Researcher: The target is a bacterial methylmalonyl-CoA epimerase, and the binder is a nanobody, numbered sequentially along its chain.

Target sequence: MNLTLHHIGVLVKSIPESAAFYLQMGYELRSQIIHDPTQTAYVQFLKLPTDRSYLELISPDRPDGRLNNALQKGGGLNHVCYSTNDIDGCSAWLRDTGFFLIAEPVAAVAFDGRRVAWFRGRDRLLVELVEAGSEGAL

Starting nanobody: QVQLVESGGGLVQPGGSLRLSCAASRSVSDFYYMGWYRQAPGKERESVASHTSSGSTNYADSVKGRFTISRDNAKNTVYLQMNSLKPEDTAVYYCTTLGAEQDGLSWGQGTQVTVSS

Modelled complex:
């Protein structure tokens, strides 16, 4: 099983306001703001030029729901995402090793239909899997 | 859509000064981020100076102490004061902003700065 850290998700109140500070830290914007209604979120990807992984800024797309509840509790570090060439196999392995399935693999807008899956670890770590993209893709 | 127009570039001798201006089509008080980038021939675009709505200011190490970013809200203008100019400061300088309802950075068309004896 080969996993690569794809991104760290950070839950914020305002994506453009938060992005301003990351730009000063040397991050580059690597996407526009993307609305994914299935994930109930707006997202934007940023990257330090020397990093292999992204920072994903996330804000809720609606005033009620799990992301808004988490934001009311302070937001911040929300999840880690790993890229995989075998999302179904990795998902099965996570379930067998004590991760709790939150969401089966489903197509994601941010990744042009590449599937994502969600798990909760026994240490409360929120884990996302994403299907590996071609070179140059998010 | 935000329109940005840079001016004030030109040819200057080493040790000289220039002040770049960036006129914005919206109030500069509305931006979360305002910045200057530059691109020299054959090089990637790099950040030079930036200012956030919270008052944070940042400079590239190569320009610290020589360049100053500022704004004039009454004129909807962002400035870059460039002092003690060096040949390595030769580049096209771009103004950029990020504000509410923007999906990404807005950019001007650039102004040429040439530092040559």
């Amino acid at each position: 099983m080969n996993l690569t850290l794809h991104h760290i998700g950070v839950l914020v109140k305002s994506i453009p306001e938060s992005a301003a500070f990351y730009l000063q830290m040397g991050y580059e914007l690597r996407s526009q703001i993307i609305h994914d209604p299935t994930q109930t979120a707006y997202v934007q990807f940023l990257k330090l030029p020397t990093d292999r992984s992204y920072l994903e800024l996330i804000s809720p797309d609606r005033p009620d729901g799990r992301l808004n509840n988490a934001l009311q509790k302070g937001g911040g570090l929300n999840h880690v995402c790993y890229s995989t060439n075998d999302i179904d196999g990795c998902s099965a392995w996570l379930r067998d090793t004590g991760f709790f399935l939150i969401a089966e693999p489903v197509a994601a807008v941010a990744f042009d239909g590449r599937r994502v899956a969600w798990f909760r670890g026994r240490d409360r770590l929120l884990v996302e899997l994403v299907e590996a993209g071609s070179e140059g893709a998010l | 859509q935000v329109q940005l127009v840079e001016s004030g570039g030109g040819l200057v001798q080493p040790g000289g000064s220039l002040r770049l201006s960036c006129a914005a089509s919206r109030s500069v008080s509305d931006f979360y981020y305002m910045g200057w980038y530059r691109q020299a021939p054959g090089k990637e675009r790099e950040s030079v100076a930036s200012h956030t709505s919270s008052g944070s200011t940042n400079y590239a190490d190569s320009v610290k102490g020589r360049f100053t970013i500022s704004r004039d809200n009454a004129k909807n203008t962002v400035y870059l004061q460039m002092n003690s100019l060096k040949p390595e400061d030769t580049a096209v300088y771009y103004c950029t902003t990020l504000g509410a309802e923007q999906d990404g950075l807005s950019w001007g068309q650039g102004t040429q700065v040439t530092v040559s004896s």

Where is the site?

Modeller: It covers the target's helix from Pro16 to Gln24, the loop bearing Leu29, Gln32 and Ile33, and Gln44 on a strand. All structures and outcomes here are computed from models of the interface, not measured.

Researcher: Does binding rise after Leu98Thr+Gly104Glu in CDR3?

Modeller: No, predicted binding falls sharply. In the parent sequence, Leu98 rests against the target's Pro16, and Gly104 grazes its Leu29 and Gln44. The variant cannot be placed reliably. Threonine offers less nonpolar surface and glutamate adds bulk and charge, so either could be responsible.

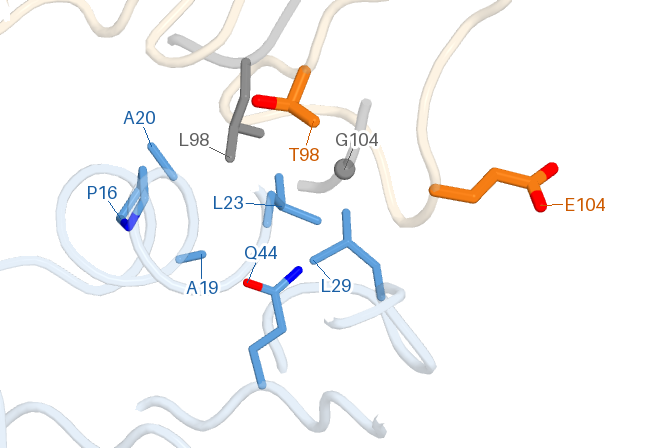
Leu98Thr+Gly104Glu near the target's Pro16, Leu29 and Gln44, with old side chains gray, new ones orange and target residues blue. The close-ups each come from a single predicted structure, whose polar contacts are dashed; only those that persist from model to model count as bonds in the text.

Researcher: How does Thr52Arg+Gly104Thr rank against the parent sequence?

Modeller: Far below it in predicted binding. Thr52 in CDR2 lies against the target's Ala20 and Gln24, and the variant has no dependable binding position. A long, charged arginine may not fit there, or position 104 may lack room for a side chain.

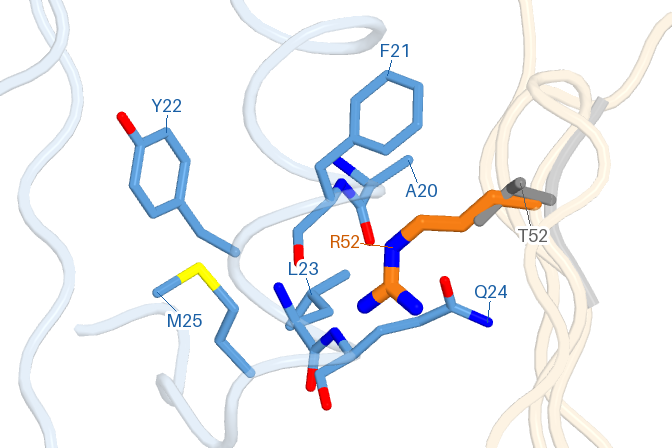
Thr52Arg, laid onto the parent's pose, near the target's Ala20 and Gln24.

Researcher: Is Tyr32Val+Tyr33Met in CDR1 enhancing, neutral or detrimental?

Modeller: Strongly detrimental, by prediction. Tyr32 covers the target's Pro16 and Glu17, while Tyr33 covers Ala20, Leu23 and Gln24. No convincing complex emerges with both rings gone, perhaps because valine and methionine cannot supply such broad, flat surfaces.

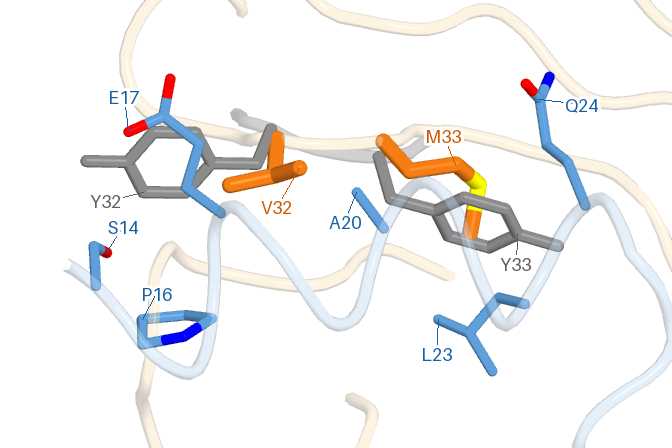
Tyr32Val+Tyr33Met, laid onto the parent's pose, near the target's Pro16, Glu17, Ala20, Leu23 and Gln24.

Researcher: What is the outcome of Thr52Ile+Ser56Phe in CDR2?

Modeller: Improved predicted binding, so this becomes the parent sequence. Ile52 keeps threonine's contacts with the target's Ala20 and Gln24 and also reaches Phe21. Phe56 meets Phe21 too, giving up serine's side-chain hydrogen bond to Gln24 but keeping the backbone one. Covering the target's ring plausibly helps, though neither edit can take the credit alone.

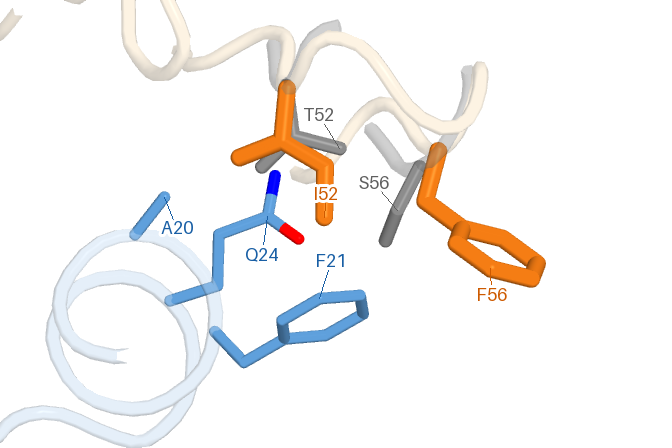
Thr52Ile+Ser56Phe beside the target's Ala20, Phe21 and Gln24.

Researcher: Does binding increase with Leu105Ser in CDR3?

Modeller: No, it is predicted to drop steeply. Leu105 nestles against the target's Leu23 and Leu29, and with serine the nanobody has no trustworthy placement. A small, polar side chain probably leaves that hydrophobic patch uncovered.

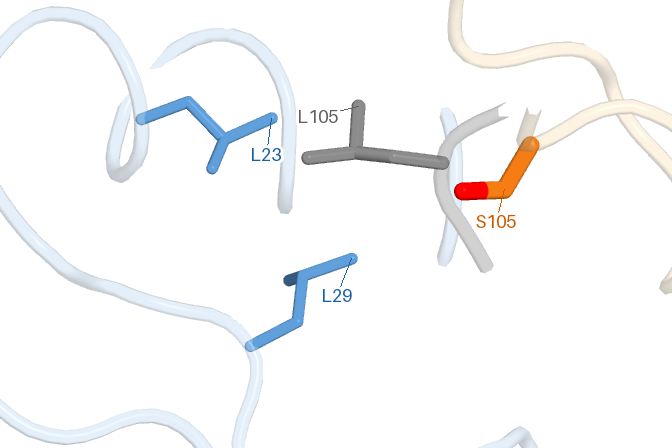
Leu105Ser, laid onto the parent's pose, beside the target's Leu23 and Leu29.

Researcher: Where does Tyr33Phe+Phe56His rank?

Modeller: Above the parent sequence in predicted binding, and both edits carry forward. Phe33 touches the target's Ala20 and Leu23, as tyrosine does. His56 loses the contact with Phe21 but retains the backbone hydrogen bond to Gln24. Shedding a hydroxyl may suit the nonpolar surface facing position 33, but the contacts don't explain the gain.

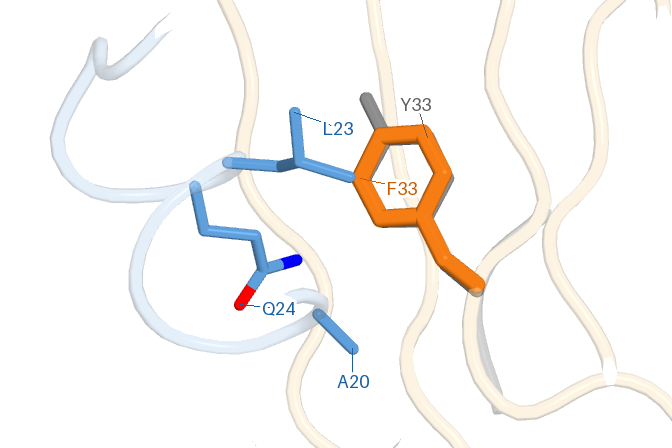
Tyr33Phe beside the target's Ala20, Leu23 and Gln24.

Researcher: How would you classify Ser50Trp in CDR2?

Modeller: As severely detrimental to predicted affinity. Ser50 hydrogen-bonds to the target's Gln24 through both backbone and side chain. Tryptophan lacks that hydroxyl and probably crowds the glutamine, and the variant finds no reliable fit.

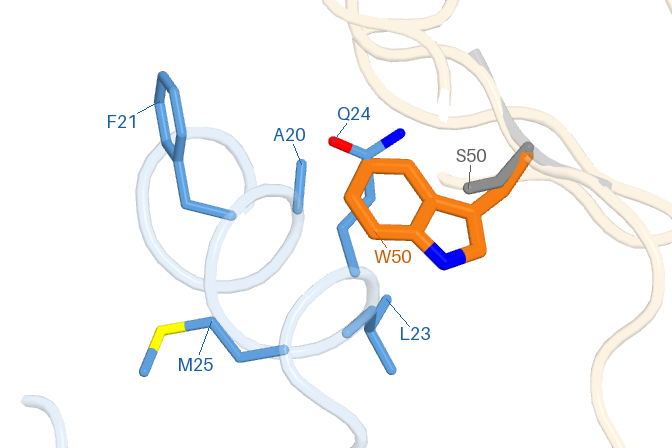
Ser50Trp, laid onto the parent's pose, near the target's Leu23 and Gln24.

Researcher: What happens to binding with Ser54Thr, also in CDR2?

Modeller: It is predicted to be about unchanged, so the parent sequence stays. Ser54 touches the target's Phe21, whereas threonine makes no lasting contact. That touch seems to contribute little.

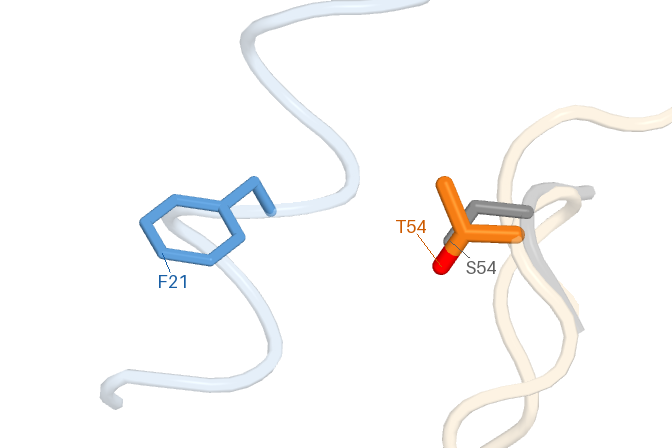
Ser54Thr with the target's Phe21.

Researcher: Does Thr57Asn+Asn58Asp raise binding?

Modeller: No, predicted binding falls a long way, leaving no credible complex. In CDR2, Thr57 only brushes the target's Gln24, but Asn58 lies against it and hydrogen-bonds to its backbone. Aspartate cannot donate a hydrogen bond as asparagine does, which makes it the likelier cause, though the edits aren't separated.

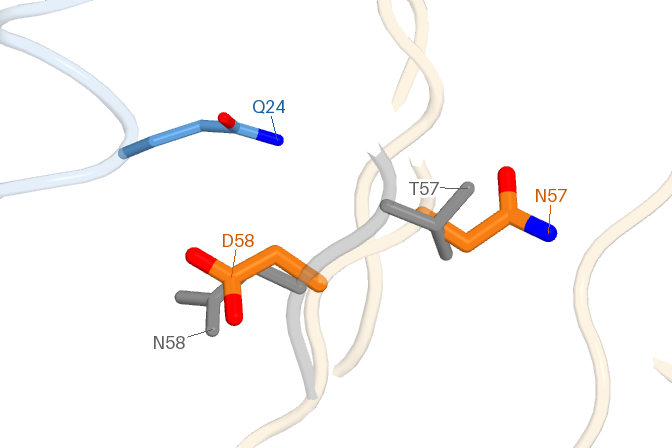
Thr57Asn+Asn58Asp, laid onto the parent's pose, beside the target's Gln24.

Researcher: How does Phe33Pro+Leu98Lys compare with the parent sequence?

Modeller: It ranks far lower in predicted binding, with no secure placement. Phe33 covers the target's Ala20 and Leu23, and Leu98 meets Pro16. Proline removes the aromatic ring and may distort CDR1, while lysine brings charge to a nonpolar contact.

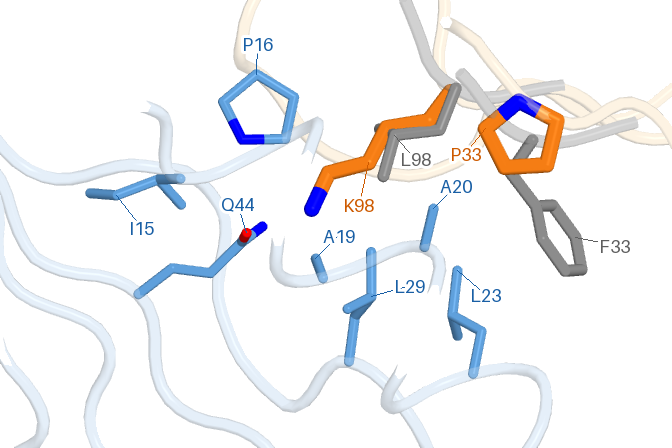
Phe33Pro+Leu98Lys, laid onto the parent's pose, near the target's Pro16, Ala20 and Leu23.

Researcher: Which category does Met34Val in CDR1 fall into?

Modeller: Neutral for predicted affinity, and it isn't kept. Neither methionine nor valine makes steady contact with the target, which probably explains the tolerance.

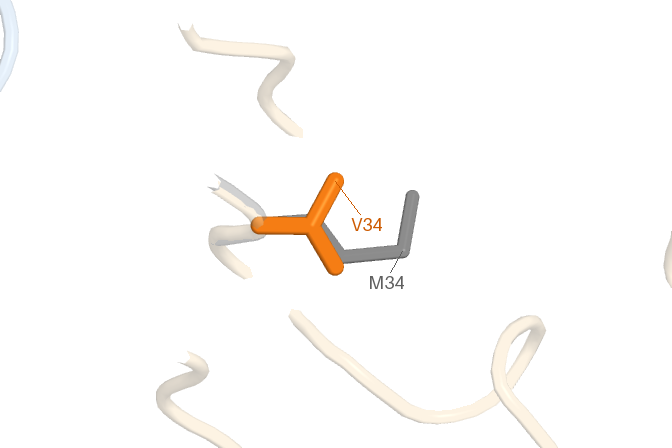
Met34Val, with no target residue close enough to be drawn.

Researcher: How does Phe33Ile+Ile52Arg fare?

Modeller: Predicted binding is badly impaired, and the variant cannot be positioned with confidence. Phe33 and Ile52 share the target's Ala20, with the former also meeting Leu23 and the latter Phe21 and Gln24. Losing the ring or adding charge could spoil that mostly nonpolar fit. As before, arginine at 52 comes with another edit, so its own effect is uncertain.

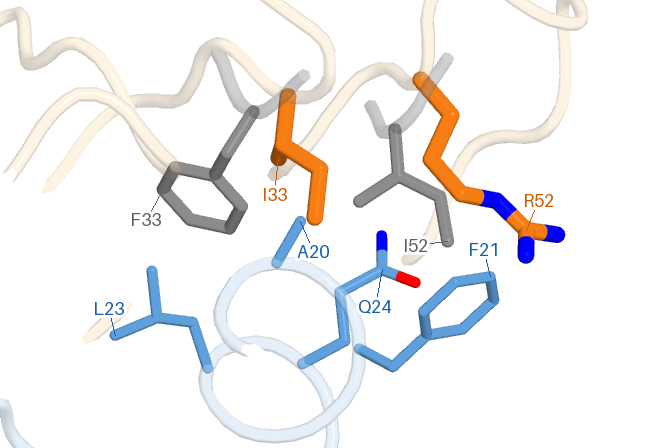
Phe33Ile+Ile52Arg, laid onto the parent's pose, near the target's Ala20, Phe21, Leu23 and Gln24.

Researcher: Does binding go up after Asp103Asn in CDR3?

Modeller: Yes, it is predicted to rise, and this becomes the parent sequence. Both residues lie against the target's Gln32 and Ile33, and their backbone hydrogen-bonds to Ile33's backbone and to Gln44. Unchanged contacts don't explain the gain, but a neutral amide may be easier to bury than a charged carboxylate.

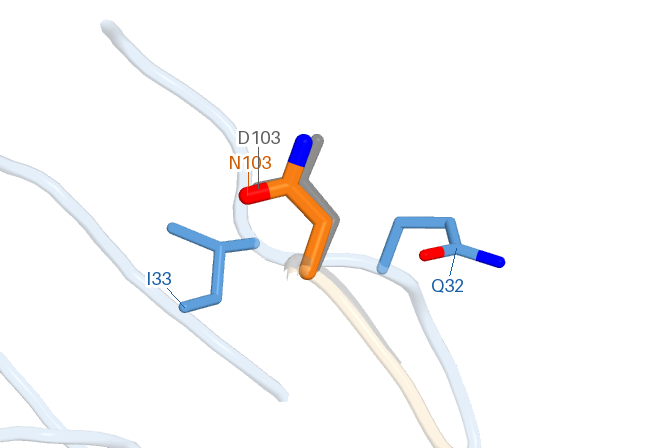
Asp103Asn beside the target's Gln32 and Ile33.

Researcher: Where would you place Ser50Asp+Leu105Val?

Modeller: Far below the parent sequence in predicted binding, without a dependable complex. Aspartate puts charge where Ser50 hydrogen-bonds to the target's Gln24. Valine is hydrophobic but may be too short to reach the target's Leu23 and Leu29 as Leu105 does. Either edit could account for the loss.

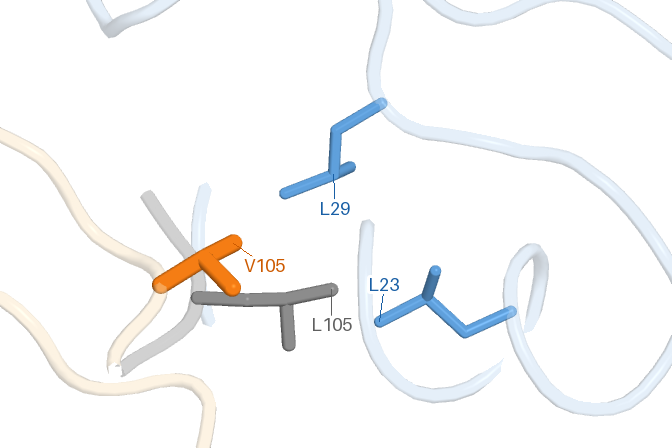
Leu105Val, laid onto the parent's pose, beside the target's Leu23 and Leu29.

Researcher: Is His56Ser enhancing, neutral or detrimental?

Modeller: About neutral in the prediction, so histidine stays. Serine keeps the backbone hydrogen bond to the target's Gln24 and restores the side-chain one, while the binder's Ser54 loses touch with Phe21. The backbone bond persists with serine, phenylalanine and histidine, which suggests that no particular side chain is required.

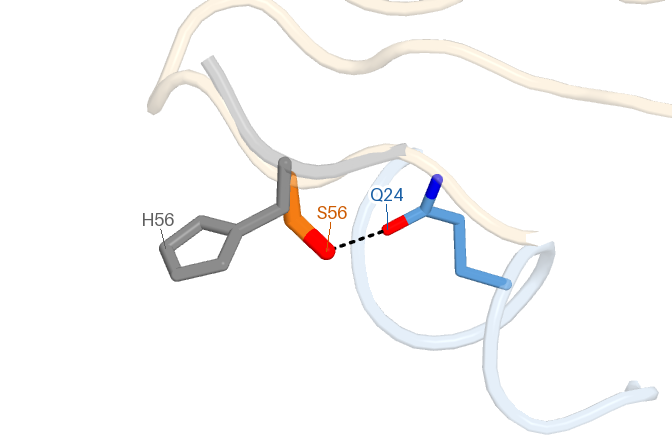
His56Ser beside the target's Gln24.

Researcher: Which design is best overall?

Modeller: The one carrying Tyr33Phe+Thr52Ile+Ser56His+Asp103Asn. Its predicted binding is far better than the starting nanobody's, although the modelled interface is only moderately confident.

Final sequence: QVQLVESGGGLVQPGGSLRLSCAASRSVSDFYFMGWYRQAPGKERESVASHISSGHTNYADSVKGRFTISRDNAKNTVYLQMNSLKPEDTAVYYCTTLGAEQNGLSWGQGTQVTVSS

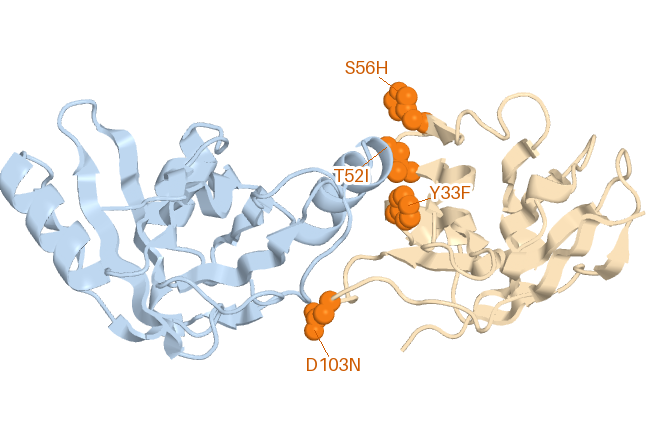
The final complex, with the target pale blue, the binder pale orange and side chains that differ from the start as orange spheres.

Researcher: What does this target want from a binder?

Modeller: The predictions favor nonpolar cover for its helix: aromatic rings at binder positions 32 and 33, isoleucine at 52 reaching the target's Phe21, and leucine at 98 against Pro16. That evidence comes from paired edits. Single edits more directly support leucine at 105, against the target's Leu23 and Leu29, and asparagine over aspartate at 103, whose backbone pairs with the target's Ile33.

Around the target's Gln24, they favor compact, neutral hydrogen-bonding residues, the binder's Ser50 and Asn58. Positions 34, 54 and 56 tolerate the substitutions seen here. Avoid bulk at 50 and a small polar residue at 105. Be wary, too, of charge at 50, 52, 58 or 98 and of replacing Gly104, whose backbone hydrogen-bonds to the target's Gln32 in the final model, though those changes appear only alongside other edits.